Refining a Minibinder Against an M67 Family Metallopeptidase

The target is an M67 family metallopeptidase from Niallia endozanthoxylica, shown here possibly as a single domain: MKKLVWDAMVDHCLQEAPYEACGLISGKGGKNETIWKMENIEHSSTRFAMDVKQMERVFKTMKLQGEELTGIYHSHPTALPYPSRNDIKNVHYPNAAYFIVSLSFGKPNVKCYRIKNSLVTHLKINVF
The binder is a 64-residue minibinder that begins as: MDDIDFESLTPAEFGALAGTLARLAERLEERGLGSSSSSAALLLMSPRMRRRFRRRLRRNERAQ

Predicted complex (target, then binder):
């Protein structure tokens, strides 16, 4: 993940607190190179959802830039950086990286997971 | 909603979109808003789009 993308993701999550923030990440060759901040239409501290028409527009823009969806992020303003039961249950994209930004311990804590067939695998984040 | 072209999406794009729709559907059911015609109309697809969505969802799952 580019440092710029990591910083922008964390800053977005801090700005939206105490509400959950969410967004999309794109790049080439599976690299996390571009951030797409999305509105959390749930306006909630414990849930998030994105507008599907806005998502479609963002996907088209990614393609025009020669990039593909590589990751999704959301924040846990008061919870650990681990996917909830609902997060796991609602996964339909096994190849994307799931970033969770926890704000519950005085500084941001970012974790990344692959979620496939209800199995959660911790992924290492390399920031460069 | 009825103008979303599911077939043009990559498996990852479709999966992300399906995930957010599942979150929205769950919220309506929890609030009892799924029985409200106004909430259902704002968030739910037409019967034709729901059939297209389900067909694509099964295909996307097989590609995993």
């Amino acid at each position: 993940m580019k440092k710029l993308v990591w910083d922008a993701m964390v800053d977005h999550c801090l700005q939206e607190a105490p509400y959950e923030a969410c967004g999309l990440i794109s790049g080439k060759g599976g690299k996390n190179e571009t951030i797409w901040k999305m509105e959390n239409i749930e306006h909630s501290s414990t849930r998030f959802a994105m507008d599907v028409k806005q998502m479609e527009r963002v996907f088209k823009t990614m393609k025009l830039q020669g990039e593909e969806l590589t990751g999704i992020y959301h924040s846990h303003p008061t919870a650990l950086p681990y996917p909830s039961r609902n997060d796991i249950k609602n996964v339909h994209y096994p190849n994307a990286a799931y970033f969770i930004v926890s704000l519950s311990f005085g500084k941001p804590n970012v974790k990344c997971y692959r979620i496939k067939n209800s199995l959660v695998t911790h992924l290492k984040i390399n920031v460069f | 909603m009825d103008d979303i072209d599911f077939e043009s999406l990559t498996p990852a794009e479709f999966g992300a979109l399906a995930g957010t729709l599942a979150r929205l559907a769950e919220r309506l059911e929890e609030r009892g808003l799924g029985s409200s015609s106004s909430s259902a109309a704002l968030l739910l697809m037409s019967p034709r789009m729901r059939r297209r969505f389900r067909r694509r969802l099964r295909r996307n799952e097989r590609a995993q």
Every structure and every verdict on binding below was computed, not measured at the bench.

The first variant, L17I/T20N/L24M/G34A, is compared with the starting design, the first running best. Three swaps lie in the binder's helix 1: Leu17 touches target Val52, Thr20 touches Met55 and hydrogen-bonds to the backbone of Met50, and Leu24 touches Ile41 and Ala49. Gly34, in a loop, has no steady target contact. The variant is expected to be a stronger binder and becomes the running best. Ile17 now reaches Met55 and Phe59 as well as Val52, and Asn20 keeps its hydrogen bond while also touching Ala49 and Met50. Met24 makes only light contact, and Ala34 none. The broader contact at 17 and 20 probably helps, though the four swaps came together.

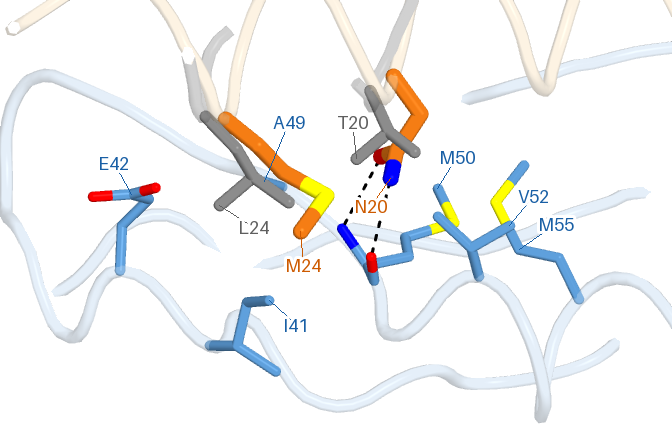
T20N and L24M on the binder, with target residues Ile41, Glu42, Ala49, Met50, Val52 and Met55; the old side chains are gray, the new ones orange and the target's residues blue. The close-ups each come from a single predicted structure, whose polar contacts are dashed; the text counts only contacts that most of the models share.

Next comes E13V/L21I/E26P, all in helix 1. Glu13 packs against target Phe59 and Leu69 and forms a salt bridge with Lys63, Leu21 packs against Val52, and Glu26 contacts and hydrogen-bonds to Asn86. This variant is expected to be a weaker binder, so the running best stands. Val13 keeps only Phe59, Ile21 grazes Val52, and Pro26 has just a slight contact with Arg47. A likely factor is that neither Val nor Pro can replace the charged, polar contacts of Glu.

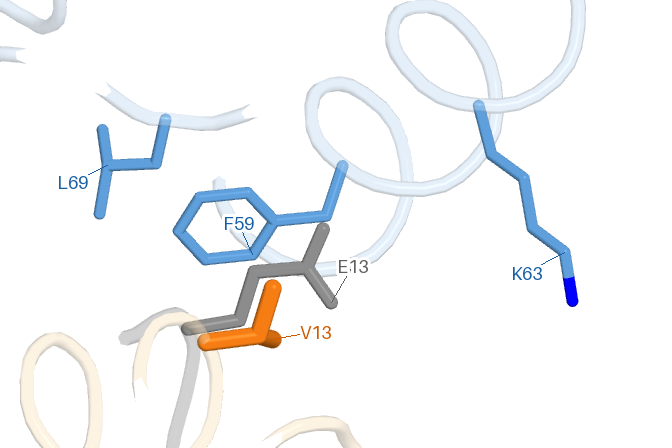
E13V on the binder, with target residues Phe59, Lys63 and Leu69.

P11L/E26K also changes helix 1 of the running best. Pro11 lightly touches target Tyr93, while Glu26 contacts and hydrogen-bonds to Asn86. Modelling puts the result far behind: it is expected to be a much weaker binder and is dropped. The model settles on no reliable placement, so new contacts cannot be read. One plausible reason is charge, since Lys26 would bring a positive side chain near the target's Lys89.

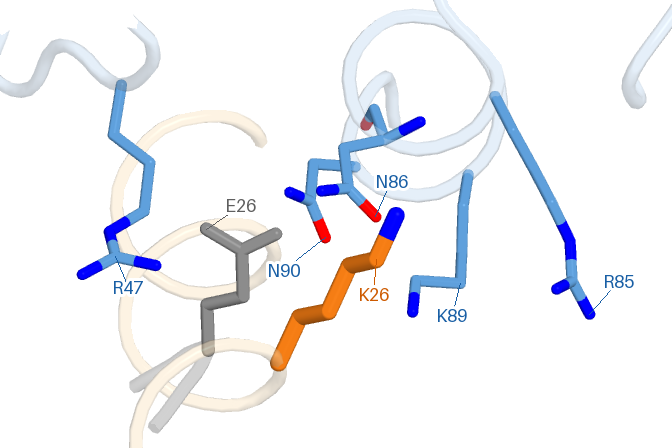
E26K, laid onto the earlier design's pose, with target residues Arg47, Arg85, Asn86, Lys89 and Asn90.

I4A/L9A/N20V combines two loop swaps with one in helix 1. Ile4 packs against target Val52 and Lys53, Leu9 brushes Phe59 and Lys63, and Asn20 touches Ala49, Met50 and Met55 while hydrogen-bonding to the backbone of Met50. The variant is expected to be a far weaker binder, and the running best is kept. Its predicted position is too uncertain to list contacts. The two Ala side chains offer less nonpolar surface, and Val20 cannot make the side-chain hydrogen bond; together these may explain the drop.

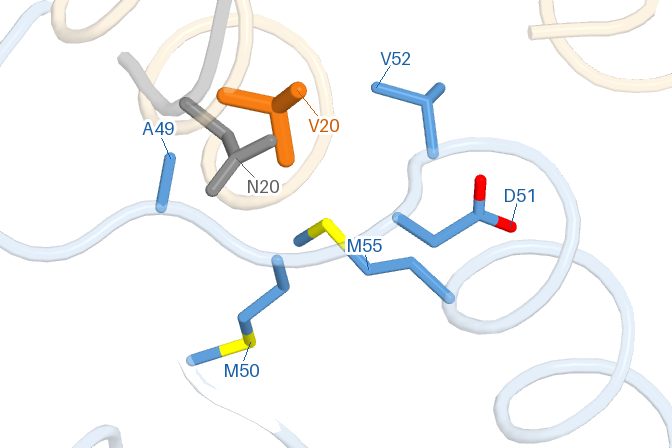
N20V, laid onto the earlier design's pose, with target residues Ala49, Met50, Asp51, Val52 and Met55.

In T10I/L21M/E26D, Thr10 sits in a loop, lightly touching target Lys63, and the other two positions are in helix 1: Leu21 against Val52, and Glu26 in contact and hydrogen-bonded with Asn86. Compared with the running best, which remains in place, this is expected to be a much weaker binder. No dependable pose emerges. Asp26 keeps the negative charge but is shorter than Glu, so reduced reach toward Asn86 is a possible cause.

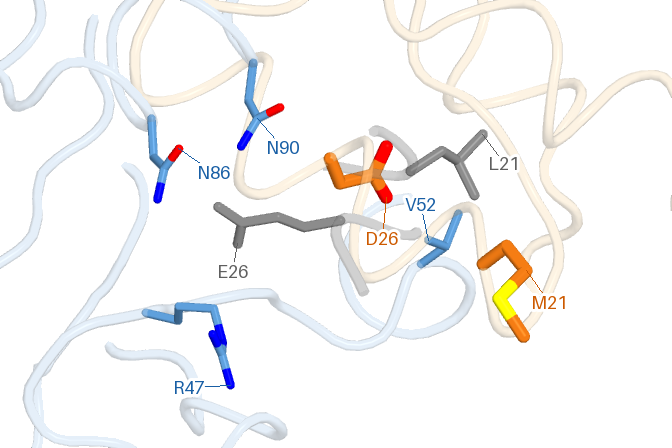
L21M and E26D, laid onto the earlier design's pose, with target residues Arg47, Val52, Asn86 and Asn90.

A22D/R23L/E29Y alters three helix 1 residues. Ala22 packs against target Asn90; Arg23 packs against Phe48 and Asn90 and hydrogen-bonds to the backbone of Phe48; Glu29 forms a salt bridge with Lys89. The combination is expected to be a weaker binder and is not carried forward. Asp22 gains contact and a hydrogen bond with His92, but Leu23 keeps only the packing and Tyr29 merely grazes Lys89. The lost polar links of Arg23 and Glu29 may outweigh the gain.

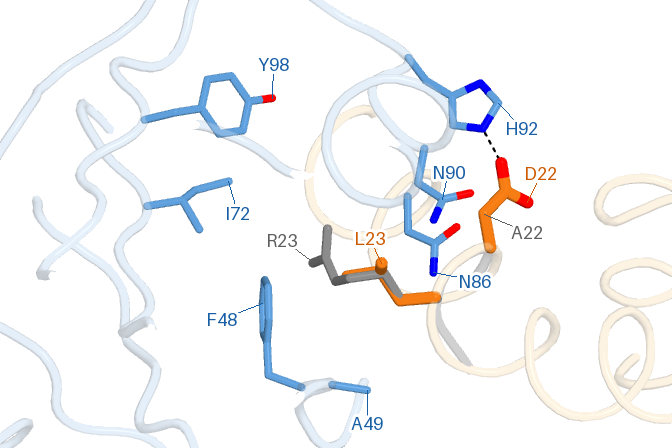
A22D and R23L on the binder, with target residues Phe48, Ala49, Ile72, Asn86, Asn90, His92 and Tyr98.

G15L/A22S/S37Q/Q64F reaches across the binder. In helix 1, Gly15 lightly touches target His92 and Tyr93, and Ala22 packs against Asn90. Ser37, in helix 2, grazes Lys89 and Asn90, and Gln64, in the end loop, grazes Tyr93. The prediction falls short of the running best: this is expected to be a weaker binder. Leu15 packs more fully on His92 and Tyr93, Ser22 stays on Asn90, and Gln37 packs on Lys89, yet Phe64 has no steady contact. More contact at 15 and 37 does not rescue the variant, and the contacts give no clear reason.

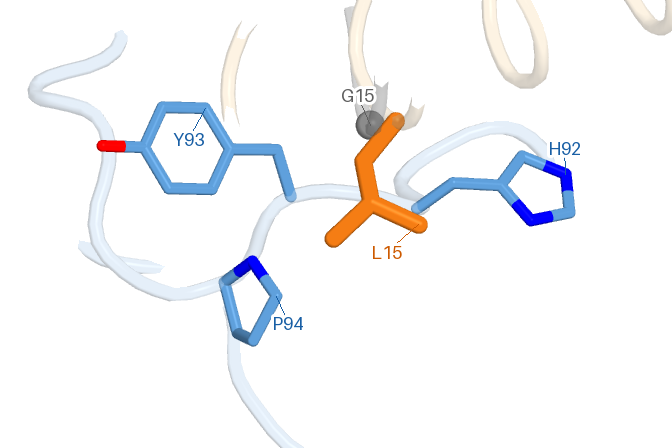
G15L on the binder, with target residues His92, Tyr93 and Pro94.

A12M/E13Q/L21Y/S37Q has three swaps in helix 1 and one in helix 2. Ala12 lightly touches target Leu69, Glu13 packs on Phe59 and Leu69 and pairs with Lys63, Leu21 packs on Val52, and Ser37 grazes Lys89 and Asn90. The variant is expected to bind about as well as the running best, which is retained. Met12 now packs on Leu69, Thr70, Asn95 and Ala96, and Gln37 hydrogen-bonds to Asn90. Gln13 keeps its packing but, being uncharged, loses the salt bridge, while Tyr21 stays on Val52. Gains and losses may roughly cancel.

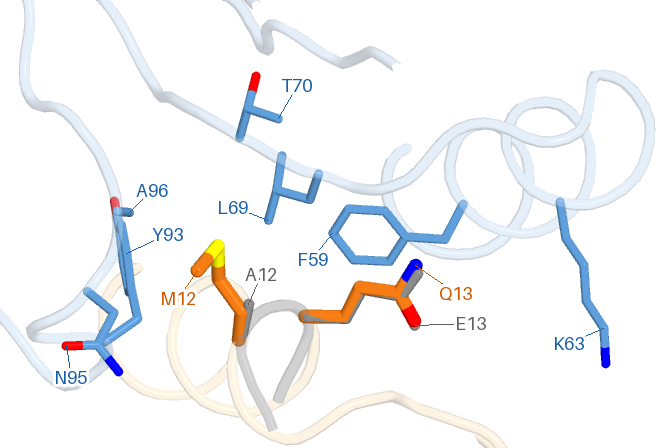
A12M and E13Q on the binder, with target residues Phe59, Lys63, Leu69, Thr70, Tyr93, Asn95 and Ala96.

N20T/E29I again concerns helix 1. Asn20 touches target Ala49, Met50 and Met55 and hydrogen-bonds to the backbone of Met50; Glu29 forms a salt bridge with Lys89. Predicted binding is essentially unchanged, and the running best stays. Thr20 retains the hydrogen bond and Met55 but loses the other packing, and Ile29 has no steady contact. Meanwhile the binder's Glu26 shifts from Asn86 to Lys89 and Asn90, which may make up for the charge lost at 29.

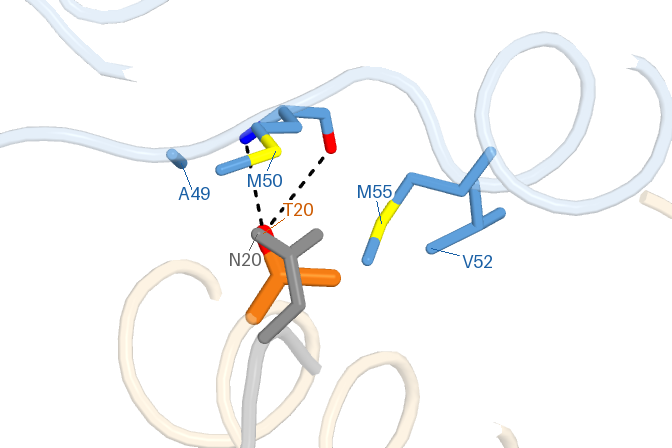
N20T on the binder, with target residues Ala49, Met50, Val52 and Met55.

E13N/I17V trims two helix 1 side chains. Glu13 packs on target Phe59 and Leu69 and pairs with Lys63; Ile17 packs on Val52, Met55 and Phe59. It is expected to be a far weaker binder than the running best, which holds its place. The computed complex is too unsure for contacts to be compared. Both replacements are smaller, and Asn13 lacks the charge that pairs with Lys63, so weaker packing and a lost salt bridge are reasonable suspects.

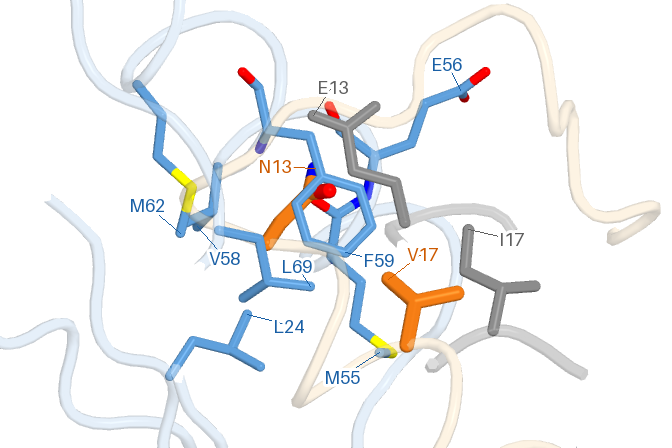
E13N and I17V, laid onto the earlier design's pose, with target residues Leu24, Met55, Glu56, Val58, Phe59, Met62 and Leu69.

D5N/A22V/R27K/L57H spans a loop, helix 1 and helix 3. Asp5 hydrogen-bonds through its backbone to target Glu56, Ala22 packs on Asn90, and Arg27 pairs with Glu42 while sitting near the like-charged Arg47. Leu57 has no steady contact. A much weaker binder is expected, and the swaps are left behind. The model gives no trustworthy arrangement. Lys27 keeps the positive charge, so charge alone does not explain the fall, and the earlier contacts do not single out a cause.

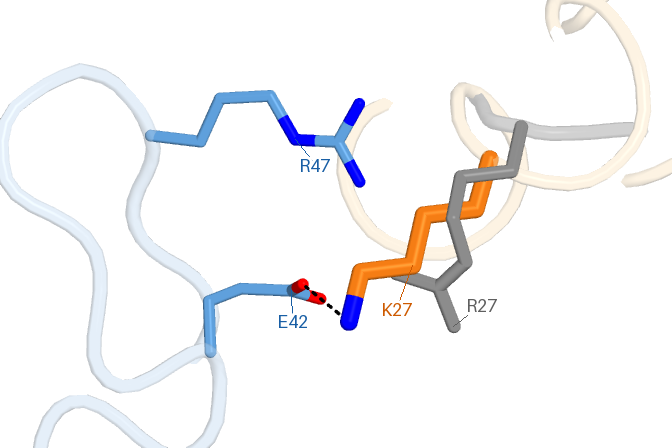
R27K on the binder, with target residues Glu42 and Arg47.

S35G/S39E changes a loop residue and a helix 2 residue, neither with a steady target contact. The variant is expected to be a stronger binder and becomes the running best. Gly35 and Glu39 still touch nothing on the target. Elsewhere, the binder's Met1 packs on Val52, and Glu26 now pairs with Lys89 and hydrogen-bonds to Asn90 rather than Asn86. Any benefit from the swaps would have to be indirect; the contacts do not show how it arises.

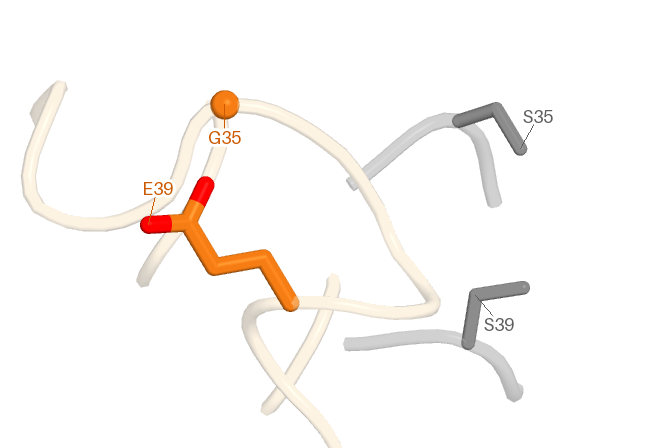
S35G and S39E, with the old binder laid onto the new pose; no target residue is close enough to be drawn.

E13A/A16L/R23N/E30P lies wholly in helix 1. Glu13 packs on target Phe59 and pairs with Lys63, Ala16 lightly touches Met55, Phe59 and Leu69, Arg23 packs on Phe48 and Asn90 and hydrogen-bonds to the backbone of Phe48, and Glu30 pairs with Arg47. The variant is expected to be a much weaker binder, leaving the running best unchanged. Leu16 packs on Leu69 and Ile72, and Asn23 keeps the backbone hydrogen bond and adds one to Asn90. Ala13 retains Phe59 alone, and Pro30 touches nothing. The loss of two salt bridges is a likely contributor.

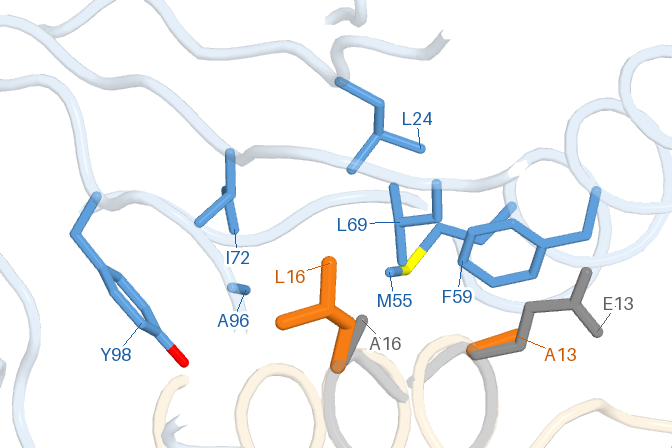
E13A and A16L on the binder, with target residues Leu24, Met55, Phe59, Leu69, Ile72, Ala96 and Tyr98.

I4L/R23M/Q64V involves both end loops and helix 1. Ile4 packs on target Val52, Lys53 and Glu56; Arg23 packs on Phe48 and Asn90 and hydrogen-bonds to the backbone of Phe48; Gln64 packs on Tyr93 and Pro94 and hydrogen-bonds to the backbone of His92. Again a far weaker binder is expected, and the running best remains. Leu4 keeps all its contacts, Met23 keeps its packing, and Val64 keeps Pro94. Both side-chain hydrogen bonds are gone, as nonpolar Met and Val cannot make them, which may account for much of the loss.

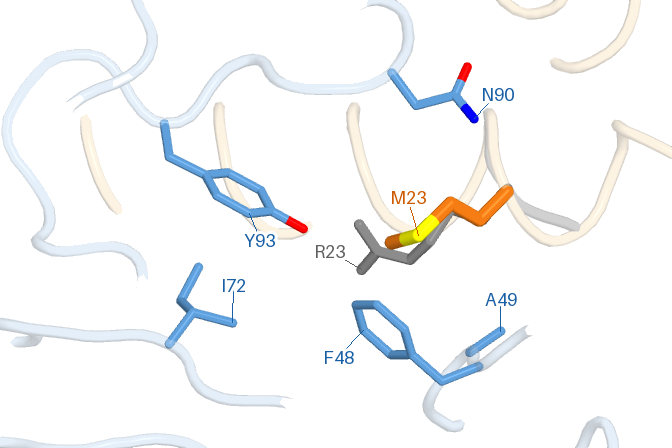
R23M on the binder, with target residues Phe48, Ala49, Ile72, Asn90 and Tyr93.

T10W/A12F/G15D replaces a loop residue and two in helix 1. Thr10 lightly touches target Lys63, Ala12 packs on Tyr93, and Gly15 grazes His92 and Tyr93. Against the running best, which is kept, this is expected to be a much weaker binder. No firm pose is predicted. All three new side chains are larger, two of them bulky aromatics, so crowding is possible.

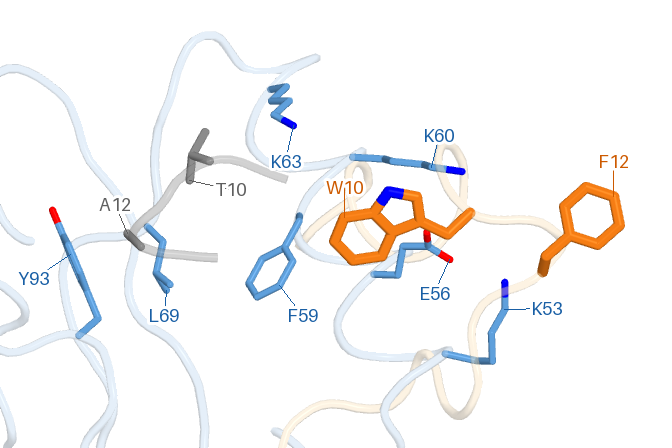
T10W and A12F, laid onto the earlier design's pose, with target residues Lys53, Glu56, Phe59, Lys60, Lys63, Leu69 and Tyr93.

E29I/L42E/M49Q changes one residue in each helix. In the running best, Glu29, Leu42 and Met49 all lack steady target contact. The variant is expected to be a stronger binder and replaces the running best. Ile29, Glu42 and Gln49 also touch nothing on the target, and the binder's Gln64 loses its packing on Tyr93. The contacts therefore do not explain the improvement.

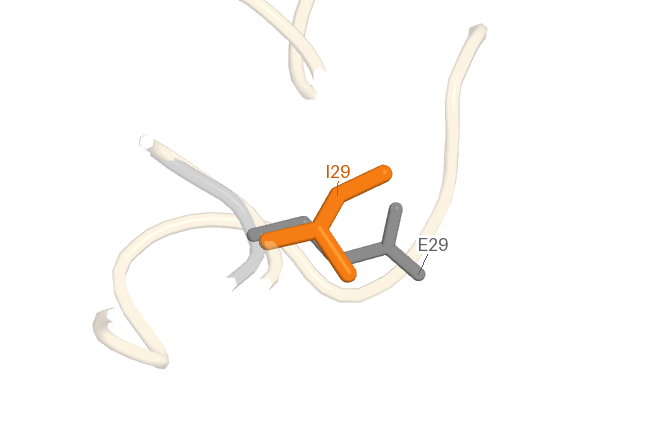
E29I on the binder; no target residue is close enough to be drawn.

This design is the best overall, and is expected to be a far stronger binder than the starting one: MDDIDFESLTPAEFGAIAGNLARMAERLIERGLAGSSSEAAELLMSPRQRRRFRRRLRRNERAQ

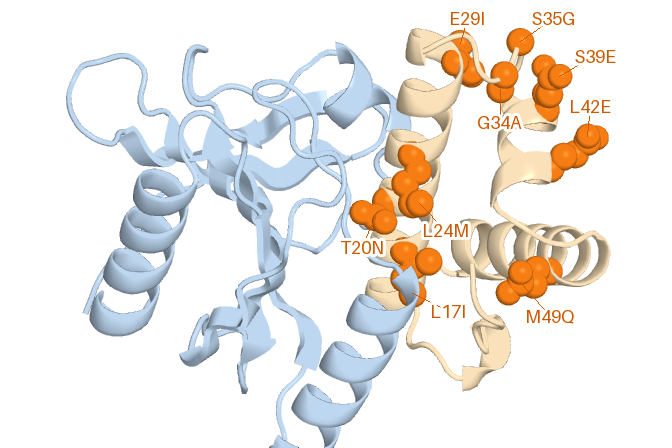
The whole final complex, with the target pale blue, the binder pale orange and the side chains that differ from the start as orange spheres.

The predictions favor a binder whose helix 1 carries most of the interface. Its nonpolar side chains should cover target Val52, Met55 and Phe59: Ile serves at 17, supported by Ile4 from the loop. Position 20 wants a polar side chain that hydrogen-bonds to the backbone of Met50; Asn and Thr both do so. Position 23 favors Arg, which packs on Phe48 and bonds to its backbone, though Asn kept that bond in a much weaker combination. Glu suits 26, facing Asn86, Lys89 and Asn90; Pro, Lys and Asp all appeared in weaker variants. Arg27 and Glu30 pair with Glu42 and Arg47, so charges there should stay opposite to the target's. At 13, Glu or Gln is favored over Val, Asn or Ala, and at 64, Gln over Phe or Val. Small residues at 15 and 22 look safest. What to avoid is trading these polar or charged groups for nonpolar ones, or shortening side chains that reach the target. Since the swaps always came in groups, each preference is a tendency, not proof. Positions away from the target also matter, as 35, 39, 42 and 49 suggest, for reasons the contacts do not reveal.